Client: My target is the peptide methionine sulfoxide reductase MsrB from Methylibium petroleiphilum. The site consists mostly of loops, with a few strand and helix residues, and I have an 89-residue minibinder for it.

Target sequence: MSSTDDKPRKVQKTEAEWRAQLDPMQFEVTRHGATERAFTGKYADHWQEGVYHCVGCNAPLFDSGTKFDAGCGWPSYFQPLRGEIIDRVVDRSHGMVRVEVRCQDCGAHLGHVFPDGPEPTGERYCINSASLGFEPRK

Starting binder: EILRLRKARYPSPDPAAEIDEVLQTLVVDRDPDTGEILAARAITEYRLADDPDGRFRLGRDRPVRAWREDDRVLVLLGRQRMAARRLDQ

Structure prediction before any mutation:
């Protein structure tokens, strides 16, 4: 497979272009699907008001008002800003069935969504800090 | 005084580091005369499913706002209000 030939993206860059833009952890997480270690991410214990955006393409992804403390060591959200900004892909790796979430606009791996979240959605978007940037609300 | 905030399991996004259990604990310092809460800390510990010793690791330890309402101790964790409960039940 030489490309993401089943889904063109609004933002497309080569691996070399992404590697030049992103630090090593951001690159490995967003482009190769690595997961940061629990409790180590910049936003794991971050509660400032604002918007979390894709680190790669700056698409707005999550509002701080949807962030909650799941206690699991990754930033967790019960709802994205818009459903269509999240690309959901069934993940059957490692003998498990999970739902991977990616940035719709650039294909960056963000994390996974689980059905064990709080009201109102019952969903837990468990997201790598390395996939996110943050814009404070003023 | 030590209270329980949460005891839970969560599927982990990291398949190499499944978290078997998360314990969140509230440590409360009270005025012995009035019972007023003087300070509180929230401690999050976690256990990896494949840890051969079953050891809990420190995830987070930070001061929090906590207060008493009736017979309950409430705490503000991030944006959520949670009720703490005694470890004996």
């Amino acid at each position: 497979m030489s490309s993401t030939d089943d889904k063109p993206r609004k933002v497309q860059k080569t691996e070399a272009e992404w590697r030049a833009q992103l630090d090593p952890m951001q690159f490995e997480v967003t482009r190769h699907g690595a997961t940061e270690r629990a409790f180590t991410g910049k936003y794991a214990d971050h509660w400032q008001e604002g918007v979390y955006h894709c680190v790669g393409c700056n698409a707005p992804l999550f509002d701080s008002g949807t962030k909650f403390d799941a206690g699991c060591g990754w930033p967790s959200y019960f709802q994205p800003l818009r459903g269509e900004i999240i690309d959901r892909v069934v993940d059957r790796s490692h003998g498990m069935v999970r739902v991977e979430v990616r940035c719709q606009d650039c294909g960056a791996h963000l994390g996974h969504v689980f059905p064990d979240g709080p009201e109102p959605t019952g969903e837990r978007y468990c997201i790598n800090s390395a996939s996110l940037g943050f814009e404070p609300r003023k | 005084e030590i209270l329980r905030l949460r005891k839970a399991r969560y599927p982990s996004p990291d398949p190499a580091a499944e978290i078997d259990e998360v314990l969140q604990t509230l440590v409360v310092d009270r005025d012995p005369d009035t019972g007023e809460i003087l300070a509180a800390r929230a401690i999050t510990e976690y256990r990896l499913a494949d840890d051969p010793d079953g050891r809990f690791r420190l995830g987070r330890d930070r001061p929090v706002r906590a207060w008493r309402e009736d017979d309950r101790v409430l705490v503000l964790l991030g944006r959520q209000r949670m009720a703490a409960r005694r470890l004996d039940q």

Consultant: Every structure and binding outcome here is predicted by computation, and none is measured. Each trial changes the current lead, meaning the best binder so far.

Client: Does P13E/P15Q hurt or help binding?

Consultant: It is predicted to hurt, so the starting design stays. Binder P13 rests against target T35, W74 and C126, and binder P15 against target H94. The variant has no reliable pose. Losing two prolines may loosen their loop, but their effects cannot be separated.

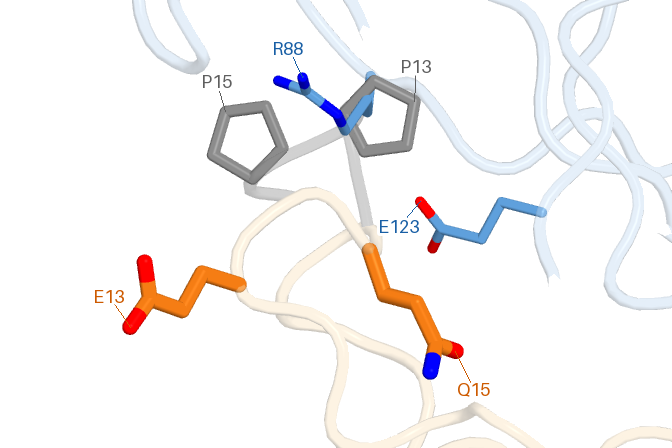
P13E/P15Q near target R88 and E123, with the old binder laid onto the new pose, old side chains gray, new ones orange and target residues blue. Dashes in these pictures mark polar contacts in a single prediction; the text counts only contacts that most of the models share.

Client: Will I19M/Y46W/R60Y let the binder engage more strongly?

Consultant: No, about as strongly in the model, and the lead stands. Binder position 19 loses target W74, while 46 keeps target F39. Tyrosine at 60 trades salt bridges with target D45 and D69 for contact with F39 and a hydrogen bond to D69, perhaps an even exchange.

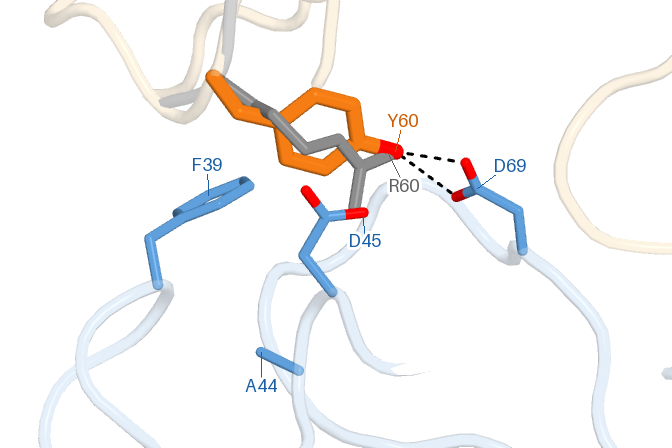
R60Y with target F39, A44, D45 and D69.

Client: Does G59S/R60T/R79G retain, exceed or fall short of the lead's binding?

Consultant: It falls far short in the prediction and cannot be placed with confidence. It removes two arginines that pair with target D45, D69 and E49, plus a glycine grazing target F39. Any of the three changes could be responsible.

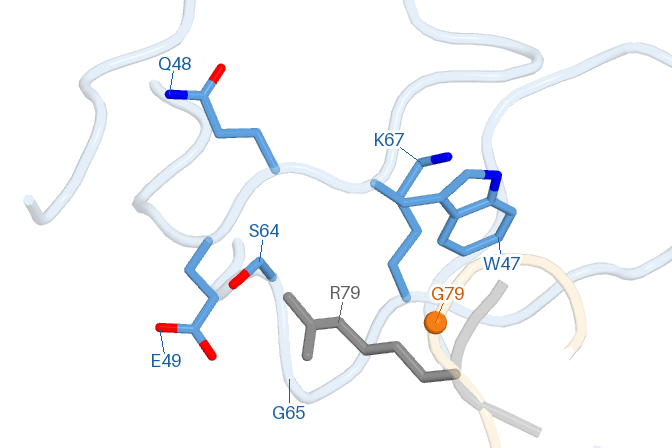
R79G with target W47, E49 and S64.

Client: How does S12I/P15S bind compared with the current lead?

Consultant: About the same, as modelled, so it is not kept. Binder position 12 loses target W74 but retains its hydrogen bond to target R98, which uses the binder's backbone. Serine at 15 only brushes target H94, though binder D14 and A16 pick up that residue, possibly compensating.

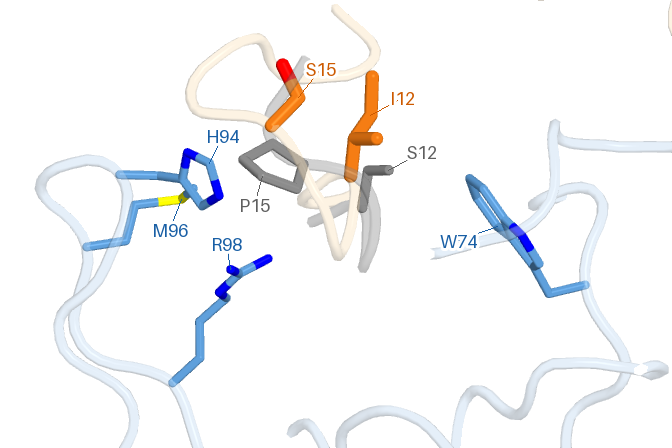
S12I/P15S with target W74, H94, M96 and R98.

Client: Does Q24K/Y46L/R79L give better affinity?

Consultant: No, far poorer predicted affinity. In the lead, binder Q24 skims target D69 and G71, binder Y46 meets target F39, and binder R79 bonds to target W47, S64 and E49. Without a dependable new pose, the cause stays unclear.

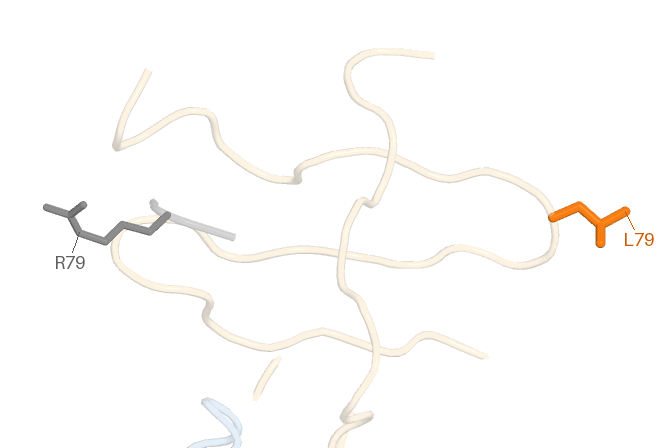
R79L, with the old binder laid onto the new pose and no target residue close enough to draw.

Client: What is the net effect of V22L/T44W/L77N?

Consultant: A large predicted loss in binding, with no trustworthy pose. Binder V22 and T44 lie against target G71 and F39 respectively, and binder L77 just reaches target D69. Larger side chains on the strands at 22 and 44 may crowd the interface.

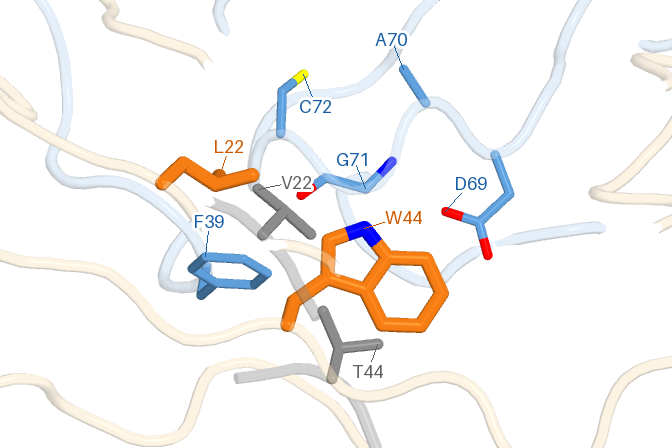
T44W and V22L with target F39, D69 and G71.

Client: Does Y10R/V22T/R60S help or hurt?

Consultant: It helps slightly in the prediction, and all three changes carry forward. Arginine at 10 keeps tyrosine's hydrogen bond to the target A70 backbone, adding a salt bridge and a hydrogen bond with target D116. Threonine at 22, similar in size to valine, still touches target G71 and offers a hydroxyl to its backbone. These gains may outweigh the salt bridges lost at binder position 60.

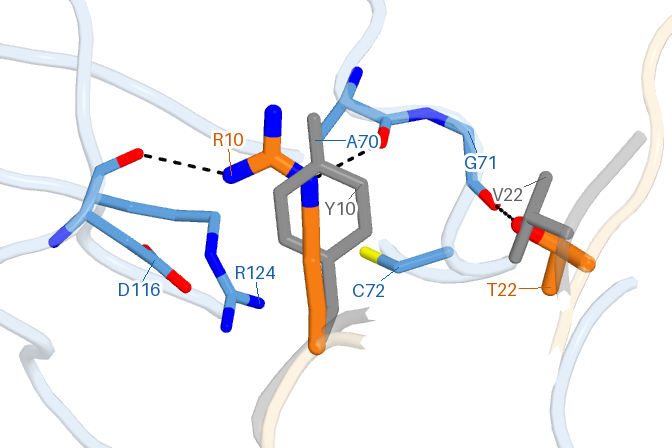
Y10R and V22T with target A70, G71, D116 and R124.

Client: Will P11R/G59Q/R79G make it engage more strongly?

Consultant: No, the model has it binding far less strongly, with no settled pose. In the lead, binder P11 contacts target F114, binder G59 grazes target F39, and binder R79 holds target W47. Positions 59 and 79 again change together, so neither can be singled out.

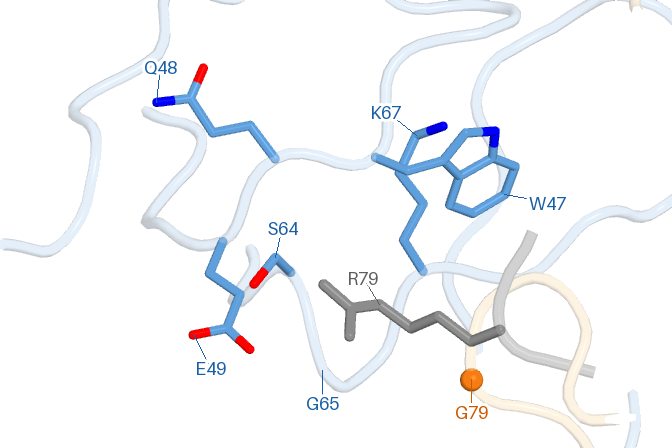
R79G with target W47, E49 and S64.

Client: Does A17Q/V27P exceed, retain or fall short of the lead's binding?

Consultant: It is expected to retain it, and is not adopted. Unlike alanine, glutamine at 17 reaches target R37, W74 and the A38 backbone. Binder position 27 makes no lasting contact either way. Binder R6 and R10 lose their bonds to target A70, which may cancel the gain.

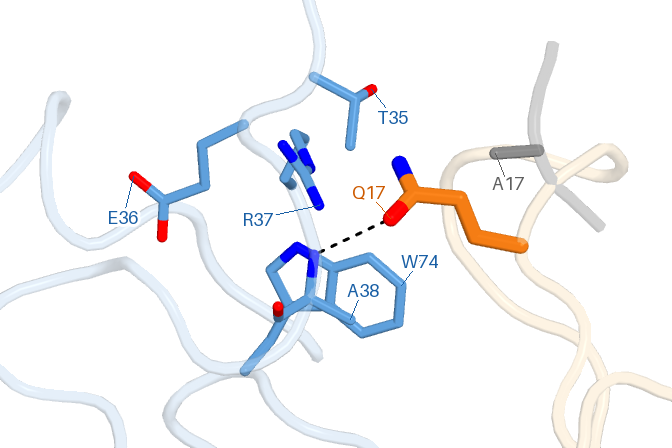
A17Q with target R37, A38 and W74.

Client: How does P11M/D14H/T22Q compare with the current lead?

Consultant: Its modelled binding is weaker. All three positions keep their partners, with methionine adding target R98 and glutamine the target A70 backbone. However, binder R10 stops packing against target A70 and R124, and binder I19 leaves target W74. The larger side chains may displace their neighbours.

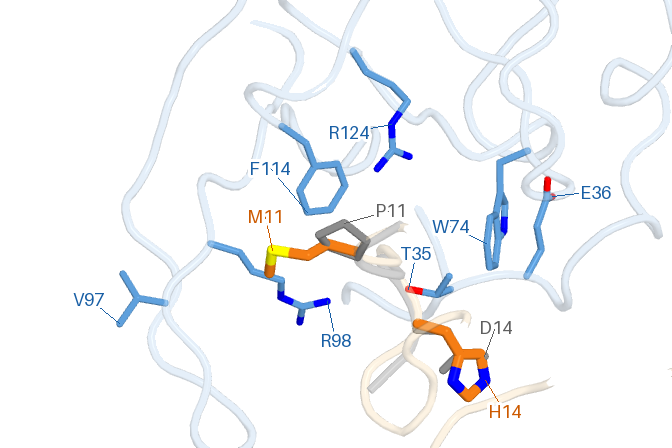
P11M and D14H with target T35, W74, R98 and F114.

Client: Does P11Y/A17Q improve affinity?

Consultant: Yes, predicted affinity is slightly better, making this the current lead. Tyrosine at 11 keeps proline's contacts with target F114 and R124 and extends to P115 and D116, plausibly because its ring covers more surface. Glutamine at 17 bonds to the target E36 and A38 backbones and lies against R37 and W74. A17Q brings no gain alongside V27P, so the tyrosine or the pairing may matter.

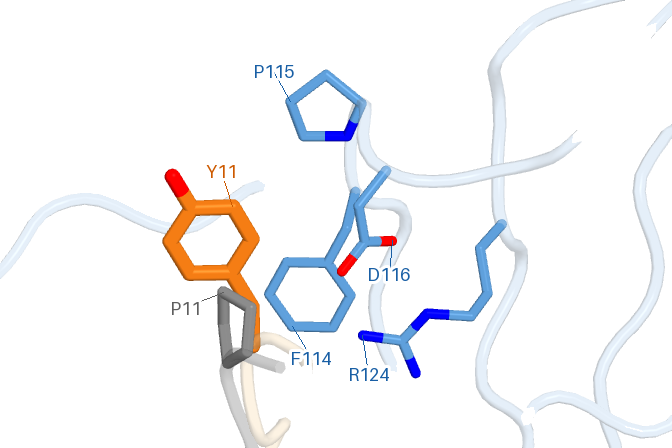
P11Y with target F114, P115, D116 and R124.

Client: What net effect does L5V/Y46V/D61N have?

Consultant: A net gain in computed binding, and all three are kept. Valine at 46 touches target F39 as tyrosine does, while binder positions 5 and 61 stay off the interface. Binder I19 gains target C72, and binder T44 gains target G71. Valine suits strands and might seat this surface better, but no change is isolated.

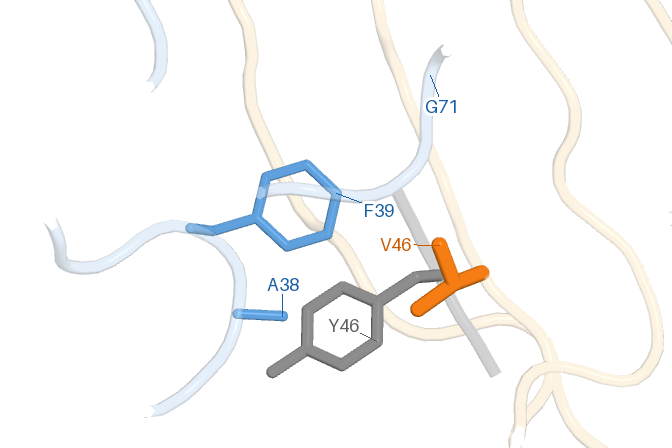
Y46V with target A38, F39 and G71.

Client: Does P13M/R62A/Q80M hurt or help?

Consultant: It hurts predicted binding. Methionine at 13 reaches further, to target I127 and N128, but gives up proline's contacts with target H112 and F114. Alanine at 62 loses salt bridges to target D45 and D69, while methionine at 80 adds target P118. The new packing apparently does not repay the losses.

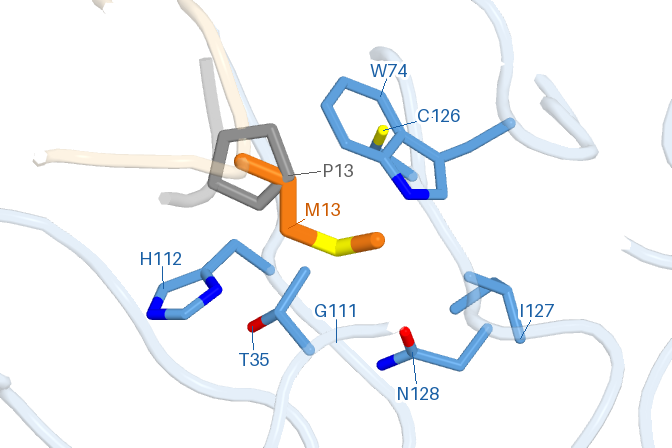
P13M with target W74, H112, C126, I127 and N128.

Client: Will A42V/L87A let it engage more strongly?

Consultant: No, about as strongly by prediction, so the lead is unchanged. Neither position has a lasting target contact before or after, and binder Q80 slips off target F68 at no apparent cost.

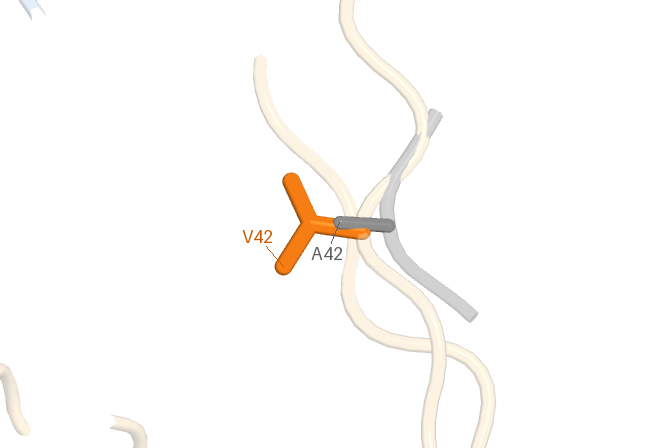
A42V, with no target residue close enough to draw.

Client: Does K7R/A42V/L48A retain, exceed or fall short of the lead's binding?

Consultant: It far exceeds it in the model and becomes the current lead. The contacts do not explain this, since none of these positions steadily touches the target before or after. An effect on the binder's own fold is possible. A42V makes no difference alongside L87A, which points tentatively to K7R, L48A or the combination.

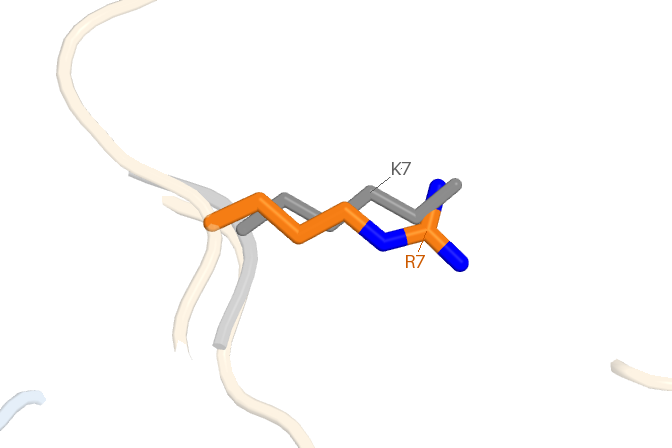
K7R, with no target residue near enough to show.

Client: How does D70G/R79G bind relative to that lead?

Consultant: Much the same, as predicted binding goes, and it is not kept. Binder position 70 is off the interface, while glycine at 79 gives up target W47, E49 and S64. Those contacts look dispensable in this lead, which cautions against blaming R79G for the earlier losses.

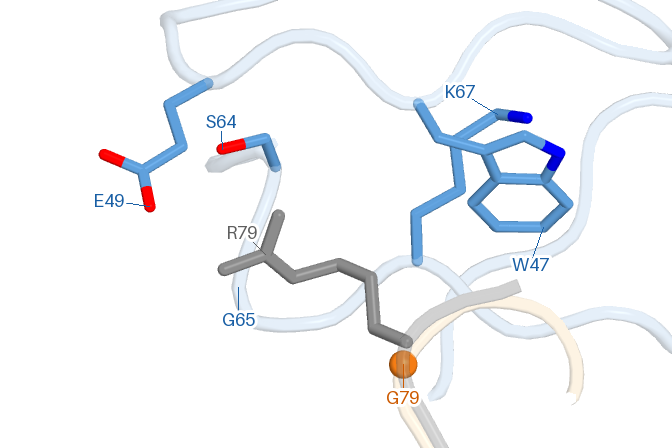
R79G with target W47, E49 and S64.

Client: Does Y11M/Q17I/T44G give better affinity?

Consultant: No, much poorer computed affinity, and the pose is uncertain. The changes remove the ring lying on target F114 and P115, the amide bonding to target E36 and A38, and the threonine touching target F39 and G71. Glycine may also destabilize the strand, though individual costs are unknown.

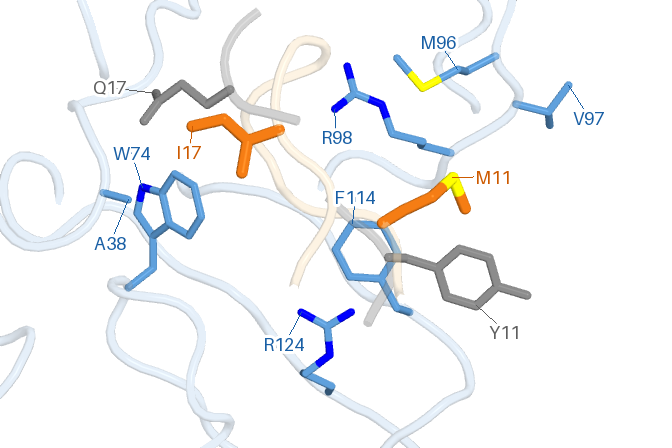
Y11M and Q17I with target A38, W74, F114 and R124.

Client: What is the net effect of Q24K/R79H?

Consultant: A large net loss in modelled binding. Lysine at 24 turns a hydrogen bond with target D69 into a salt bridge, while binder R6 loses its bond to that residue and binder Y11 loses target P115. Histidine at 79 keeps target W47 and S64 but not E49. Since this lead tolerates glycine at 79, Q24K is the likelier cause, despite its complementary charge.

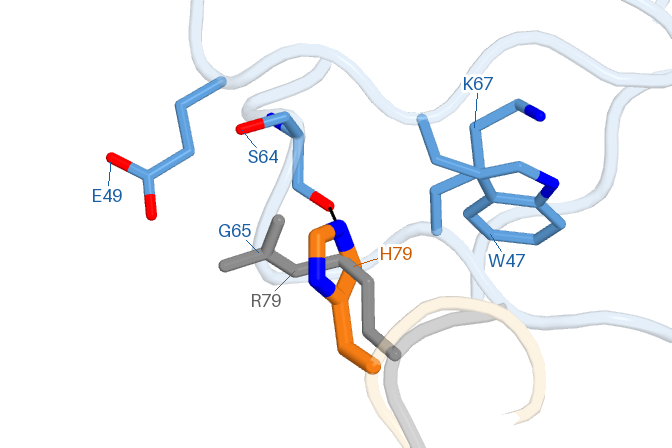
R79H with target W47, E49 and S64.

Client: Does G59F/L77F help or hurt?

Consultant: It is predicted to hurt greatly. Where glycine only grazes target F39, phenylalanine at 59 presses on F39, A44 and D45. Binder position 77 stays on target D69. The pose shifts, and binder R6 and P13 lose hydrogen bonds to target D69 and R98 respectively, suggesting that the added bulk pushes the binder out of place.

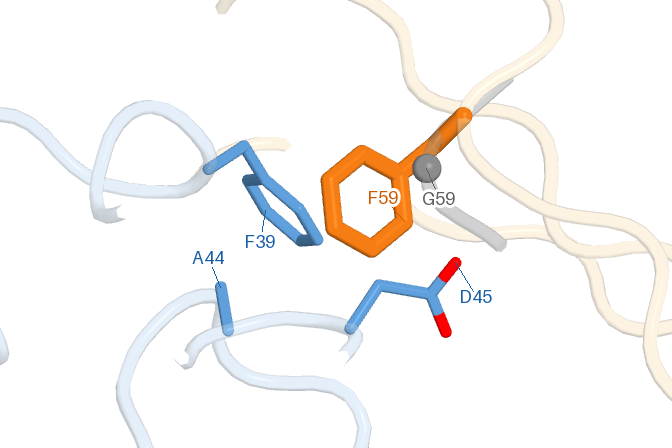
G59F with target F39, A44 and D45, the old binder laid onto the new pose.

Client: Which design is best overall?

Consultant: The one combining Y10R/V22T/R60S, P11Y/A17Q, L5V/Y46V/D61N and K7R/A42V/L48A. It is predicted to bind far better than the start, with a confidently modelled interface.

Final binder: EILRVRRARRYSPDPAQEIDETLQTLVVDRDPDTGEILAARVITEVRAADDPDGRFRLGSNRPVRAWREDDRVLVLLGRQRMAARRLDQ

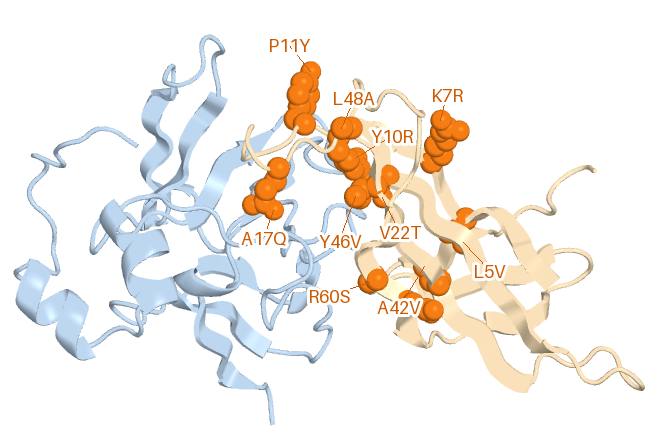
The final complex, with the target pale blue, the binder pale orange and side chains that differ from the start as orange spheres.

Client: What does this target want from a binder?

Consultant: The predictions favor a loop that covers the target's aromatic residues and bonds to its exposed backbone. That means arginine at 10 for target A70 and D116, tyrosine at 11 over target F114 and P115, proline at 13 against target W74, H112 and C126, and glutamine at 17 for target E36 and A38.

On the binder's strands, they favor compact side chains facing target F39 and G71: threonine at 22 and 44, valine at 46, glycine at 59 and serine at 60. Binder Q24, R62 and L77 meet target D69, and that arginine also pairs with target D45. Binder positions 12, 15 and 79 appear more forgiving, and changes away from the interface can matter greatly.

Because the changes come in groups, each preference is an inference. With that limit, the predictions argue against replacing binder P13, T44, G59, R62 or L77, lengthening position 22, or putting lysine at 24. They give little reward to new contacts that come at the expense of existing ones.